The target was a bacterial C_GCAxxG_C_C family protein, with the sequence: MINHEEKAHELFKQGYNCAQSVFAAFCDVTGIDFETAIKLTSGFGAGMGGMRDTCGAVTGMFMVADMLYGYTDPQATAEKAAHYATIRKLAEQFREENQSLMCRDLLAFCKKAQQPMERTDAYYAERPCTRLVMDAARLLDNLIAERGLNK

The starting nanobody, numbered sequentially along its chain, was: QVQLQESGGGLVQAGGSLRLSCAASGTTSNIPYMGWYRQAPGKEREFVATISRFGSITYADSVKGRFTISRDNAKNTVYLQMNSLKPEDTAVYYCAVFRRRQSGLPKLEVYWGQGTQVTVSS

A model of the two together, with the target as the first chain:
Amino acid sequence: MINHEEKAHELFKQGYNCAQSVFAAFCDVTGIDFETAIKLTSGFGAGMGGMRDTCGAVTGMFMVADMLYGYTDPQATAEKAAHYATIRKLAEQFREENQSLMCRDLLAFCKKAQQPMERTDAYYAERPCTRLVMDAARLLDNLIAERGLNK
Amino acid sequence: QVQLQESGGGLVQAGGSLRLSCAASGTTSNIPYMGWYRQAPGKEREFVATISRFGSITYADSVKGRFTISRDNAKNTVYLQMNSLKPEDTAVYYCAVFRRRQSGLPKLEVYWGQGTQVTVSS
């Protein structure tokens, strides 16, 4: 049995994109079957379709939060505001640890961290970038723990 | 309907150990998380540890290295092994079960035990 951080890491190493890896790691919590999870999130890799905009680890994280705490009624303005606040909190936490939400920035940080370690290429090149999916998974587990404090 | 039965609390001297247990019964399908929370007199309830069905574990900083959470999925039971106890660990410890609602859209709901007292003397 492996935790959500390790599950997301393992999926990423198997070749799933960042969004697929984070979202599908939480299938035990969301109840969405694995095939549906990876299909739904497939377009959010590489900063949404390769545009290097919002990181797939971040969008995958948001989609888990959507499934657990999201609103559905377009007229439920209080629920919408609360959910957006949750999403902003996750985003702020991720940015604090990783300095950006944007794939282009995060990829640049990963490439810089790898240059002095070219001789141990695959391990080091993969390790800093896989931290992003693990961080997203950890932040989600923390969010769920915090919701246990809402009495 | 989930019913929680906690056990293992008590009085122990500083540096000692206790093991808490909490068994969930009733409608126990779809329990992705189980955990422990505590409330000292005059303080707000605080997080101690959670564990998912996959074994994903989160600890509060104040207990890392001293407490170990585990669960038995076949028995729907969560455990908290508390070592190197300190007087500041004195609190009522509450078992929590996070259950995914099946009716309607998915929603993660929290169910609470009645709590068990842990007292750590100097």

All structures and binding effects here were computed, and only experiments could confirm them.

The first round put leucine in place of the nanobody's Phe98 and threonine in place of Val110, both in CDR3. Predicted affinity fell. Phe98 had rested against the target's Ile144 and Gly148, while Val110 only grazed Arg147 and Gly148. The variant had no reliable pose, but both substitutions reduced nonpolar surface, perhaps covering this helix less well.

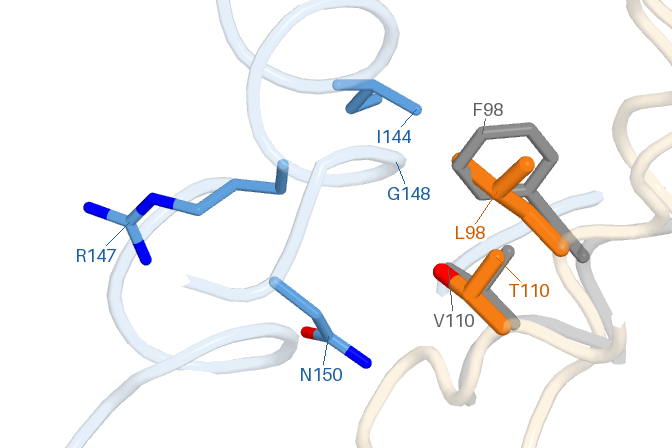
Leucine in place of Phe98 and threonine in place of Val110, with old side chains gray, new ones orange, and target residues, including Ile144 and Gly148, blue. Dashes in these pictures mark polar contacts in a single prediction; the text goes by what most predictions agree on, which may be fewer bonds.

Isoleucine in place of Thr50, with asparagine in place of Ser52, lowered predicted affinity. In CDR2, Thr50 had lain against the target's Ala145, and Ser52 just reached its His4. Either larger side chain might have crowded the interface, though the complex was too uncertain to tell.

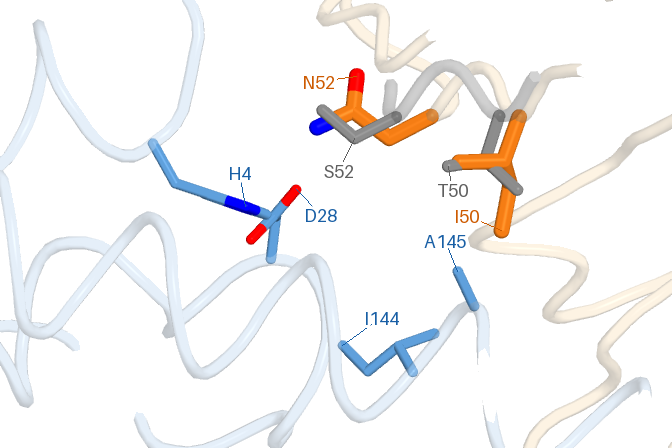
Isoleucine in place of Thr50 and asparagine in place of Ser52, near target His4 and Ala145.

With isoleucine in place of Phe54, also in CDR2, predicted affinity rose. The ring had contacted the target's Met1, Ile2, His4 and Asp28. Isoleucine packed against only the last two, and the nanobody's Ser56 gained a further hydrogen bond to His4. A smaller residue may have let the loop settle better beside the target's N-terminus. Ile54 was carried forward.

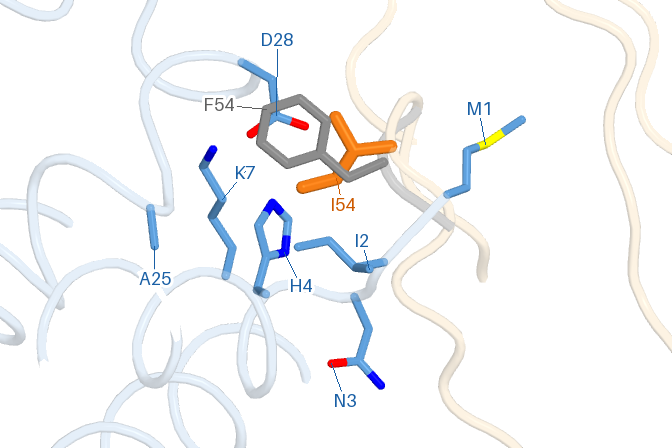
Isoleucine in place of Phe54, near target Met1, Ile2, His4 and Asp28.

Glutamate in place of Ile54 sent predicted affinity sharply down. No trustworthy pose emerged, but the isoleucine had sat against the target's Asp28, so repulsion between carboxylates was a plausible cause.

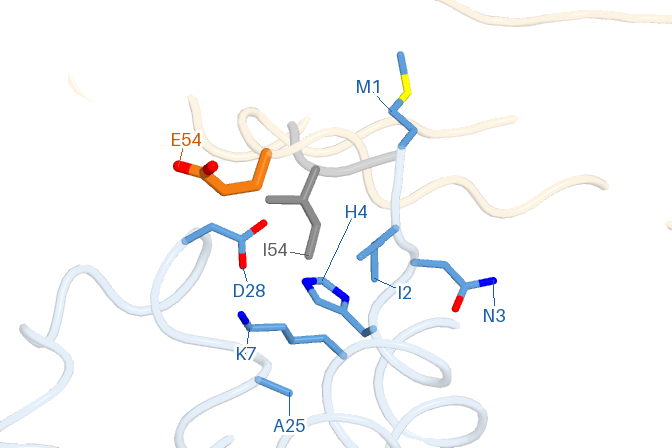
Glutamate in place of Ile54, near target His4 and Asp28.

The next round paired serine in place of Tyr33 in CDR1 with phenylalanine in place of Leu108 in CDR3. Predicted affinity dropped steeply. Tyr33 had hydrogen-bonded to the target's His4 and Asp141 and lain against Val29 and Ile144, a span far beyond serine's reach. Leu108 had nestled among the target's Leu68, Tyr69 and Ile144, with a main-chain hydrogen bond to Leu68. The variant could not be placed reliably, and either substitution could have been responsible.

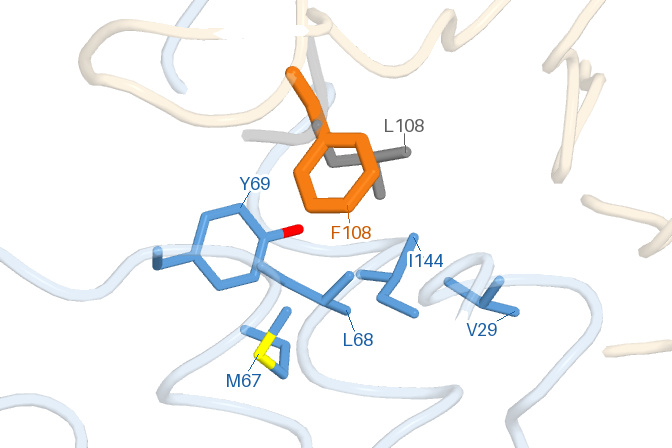
Phenylalanine in place of Leu108, overlaid on the earlier pose near target Leu68, Tyr69 and Ile144.

A large fall in predicted affinity followed arginine in place of Ser52 and leucine in place of Arg100. From CDR3, Arg100 had hydrogen-bonded to the backbone of the target's Asp28 and Val29, which a leucine side chain cannot do. Ser52 had only brushed His4 and Asp28, but arginine may have been too long there. With no dependable pose, both explanations remained conjecture.

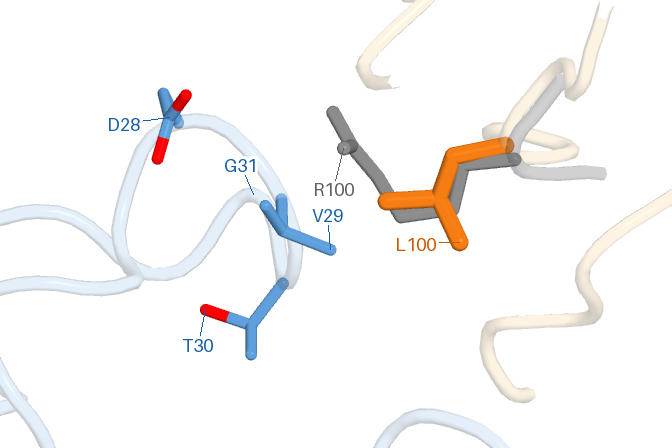
Leucine in place of Arg100, overlaid on the earlier pose near target Asp28, Val29 and Thr30.

Valine in place of Thr58 in CDR2 and proline in place of Leu105 in CDR3 together raised predicted affinity. Threonine had scarcely met the target's Asp141, whereas valine packed against it. Proline kept leucine's contact with the target's Thr72 and may have stiffened the loop. The nanobody's Phe47 lost contact with the target's Leu149. These modest shifts did not reveal which substitution helped, and both entered the running best.

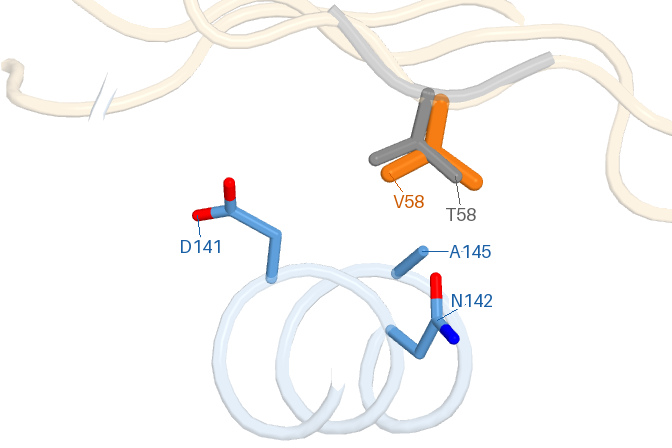
Valine in place of Thr58, near target Asp141, Asn142 and Ala145.

When tyrosine was put in place of Ile54, predicted affinity fell a long way. Besides its packing, Ile54 now made a main-chain hydrogen bond to the target's Ile2. The variant's pose was uncertain, but the result echoed the earlier preference for isoleucine over phenylalanine, suggesting that rings fitted poorly here.

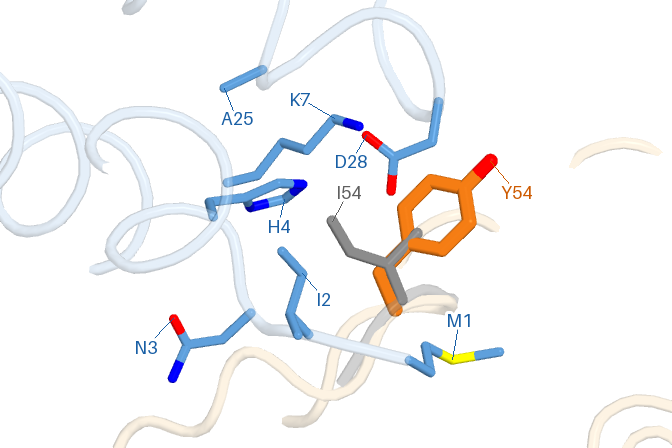
Tyrosine in place of Ile54, near target Ile2, His4 and Asp28.

Leucine in place of Gly55, combined with tryptophan in place of Leu108, also cut predicted affinity heavily. Gly55 in CDR2 had skimmed the target's first three residues, and Leu108 had fitted against Leu68, Tyr69 and Ile144. Added bulk could have obstructed either site, though no credible pose was available to show it.

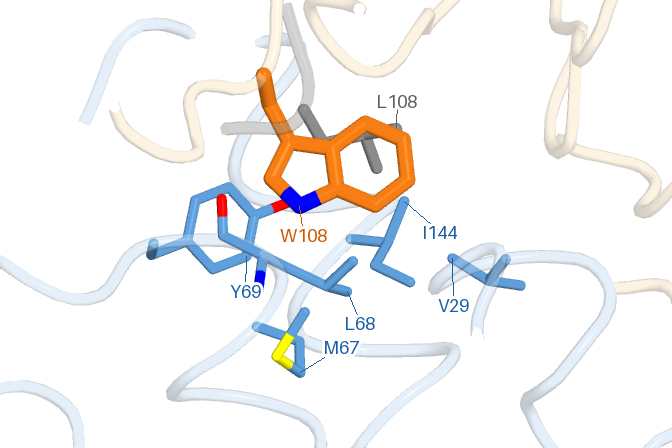
Tryptophan in place of Leu108, overlaid on the earlier pose near target Leu68, Tyr69 and Ile144.

Tyrosine in place of Leu108 was then tried alone, and predicted affinity fell markedly. It kept the contacts with the target's Leu68 and Tyr69 but left Ile144, reaching to Val29 and hydrogen-bonding to its backbone. The nanobody's Arg100 lost its bonds to the backbone of Asp28 and Val29, gaining one to Thr30 instead. The ring seemed to have displaced a useful neighbour, and all three aromatics tried here had now appeared in weaker-ranked designs.

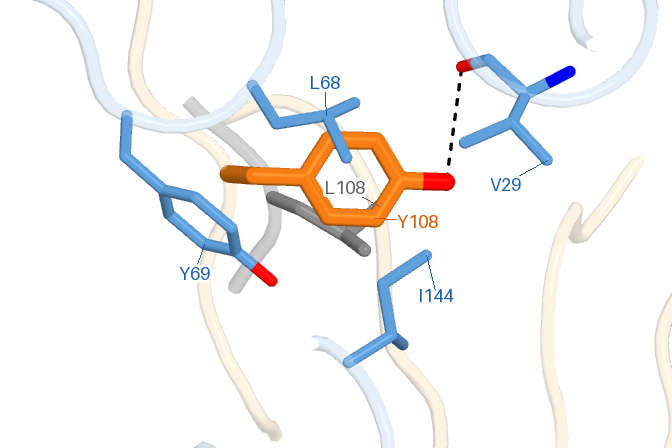
Tyrosine in place of Leu108, near target Val29, Leu68, Tyr69 and Ile144.

Predicted affinity declined with asparagine in place of Ile54. The amide hydrogen-bonded to the target's Asp28 and touched Met1, but the packing against His4 and the main-chain bond to Ile2 disappeared. The new polar contact apparently did not repay those losses.

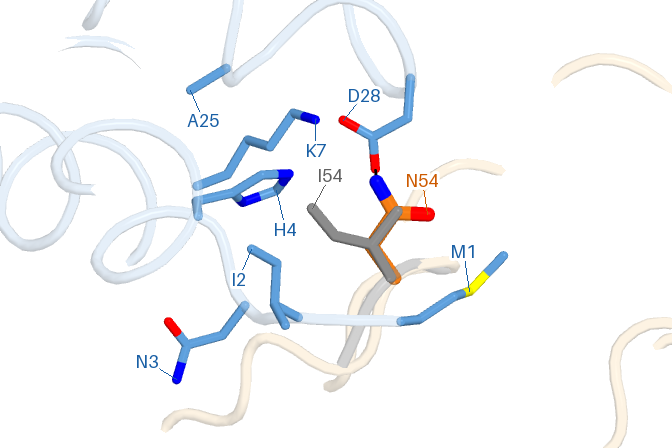
Asparagine in place of Ile54, near target Met1, Ile2, His4 and Asp28.

Glycine in place of Ile54, along with arginine in place of Lys107 in CDR3, produced a large rise in predicted affinity. Gly54 gave up isoleucine's contacts and hydrogen-bonded through its backbone to the target's Asp28, which also gained a bond from the nanobody's Ser52. Removing the side chain may have let the loop approach the carboxylate. Lys107 had hardly touched the target, whereas arginine lay against Tyr69 and formed a salt bridge with Glu79.

Elsewhere, the nanobody's framework Arg45 bonded to the backbone of the target's Gly148 and Phe47 regained Leu149, while Tyr33 lost its bond to His4 and Thr50 left Ala145. Both substitutions joined the running best, their separate contributions unresolved.

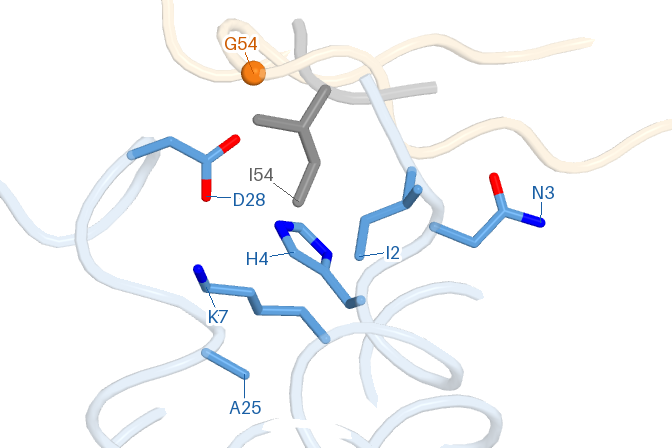
Glycine in place of Ile54, near target Ile2, His4 and Asp28.

Glutamine in place of Ile57 in CDR2 and phenylalanine in place of Arg107 left predicted affinity essentially unchanged. Position 57 bonded to the target's Asn3 through its backbone, which glutamine did equally well. Phenylalanine lost the salt bridge but packed against both Tyr69 and Glu79, hinting that covering this patch might serve as well as pairing charges. The running best kept Ile57 and Arg107.

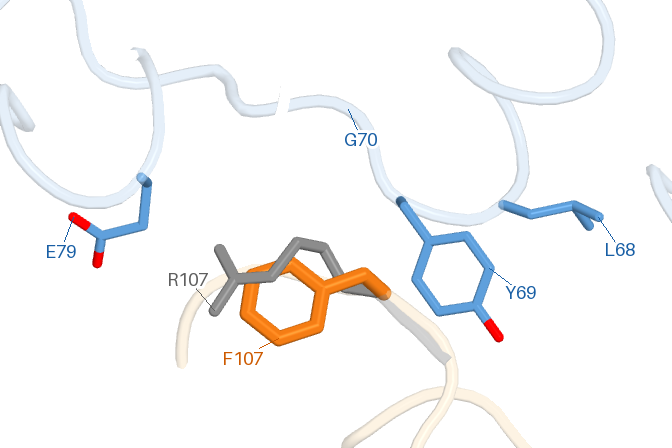
Phenylalanine in place of Arg107, near target Tyr69 and Glu79.

Aspartate in place of both Asn30 in CDR1 and Ser52 in CDR2 brought a steep fall in predicted affinity. Asn30 had sat at the edge of the target's Asp28, and Ser52 had hydrogen-bonded to it. Although the variant could not be positioned with confidence, repulsion from that aspartate again seemed likely.

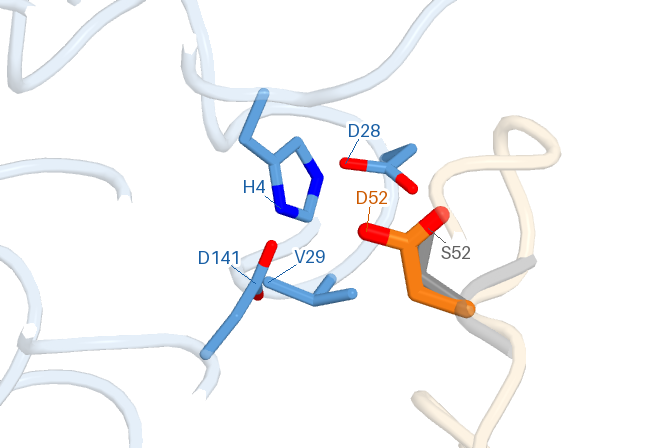
Aspartate in place of Ser52, overlaid on the earlier pose near target His4 and Asp28.

With phenylalanine in place of Tyr33 and asparagine in place of Ser56, predicted affinity fell substantially. Asn56 reproduced serine's contacts with the target's Asn3, His4 and Asp141. Phe33 still lay against Val29 and Ile144 but lacked the hydroxyl that had bonded to Asp141. That loss was the obvious suspect, although the larger Asn56 might have shifted CDR2, where Arg53 lost contact with the target's Asp28 and Ile57 lost its bond to Asn3.

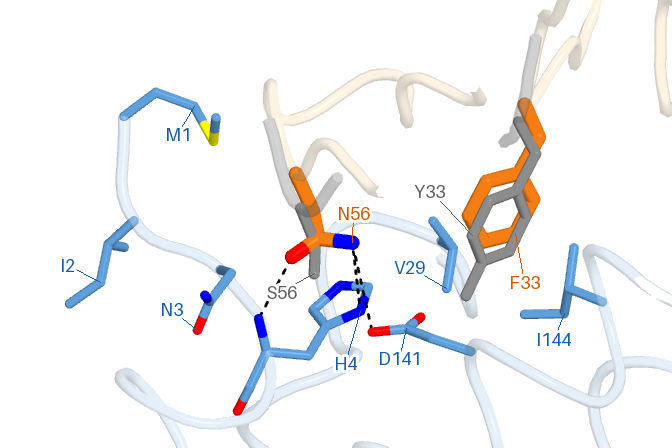
Phenylalanine in place of Tyr33 and asparagine in place of Ser56, near target His4, Val29, Asp141 and Ile144.

The best design overall carried Gly54, Val58, Pro105 and Arg107, with a confidently modelled interface and a predicted affinity far above the starting nanobody's. Its sequence was: QVQLQESGGGLVQAGGSLRLSCAASGTTSNIPYMGWYRQAPGKEREFVATISRGGSIVYADSVKGRFTISRDNAKNTVYLQMNSLKPEDTAVYYCAVFRRRQSGPPRLEVYWGQGTQVTVSS

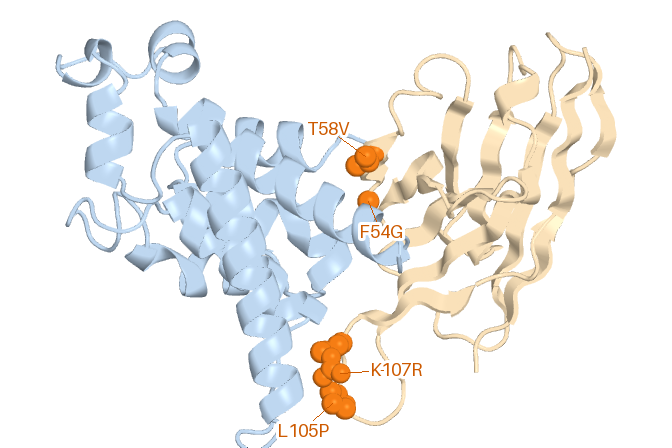
The whole final complex, with the target pale blue, the nanobody pale orange and side chains that differ from the start as orange spheres.

The predictions favored a compact, uncrowded CDR2 against the target's N-terminus and Asp28, with the binder's Ser52 and the backbone of Gly54 bonding to that aspartate. Ser56 and Tyr33 supplied hydrogen bonds to the target's Asp141, with Val58 packed alongside and the tyrosine ring covering Val29 and Ile144. Along the target's C-terminal stretch, the preferred design kept Phe98 and the framework aromatics Tyr37, Phe47 and Trp112.

In CDR3, the predictions favored Arg100 for bonding to the target's backbone, leucine at 108 against Leu68 and Tyr69, and a large side chain at 107, arginine or possibly phenylalanine, over Tyr69 and Glu79. They argued against acidic residues near the target's Asp28, aromatic rings at binder positions 54 and 108 and, less certainly, anything larger than serine at 52 or the loss of Tyr33's hydroxyl.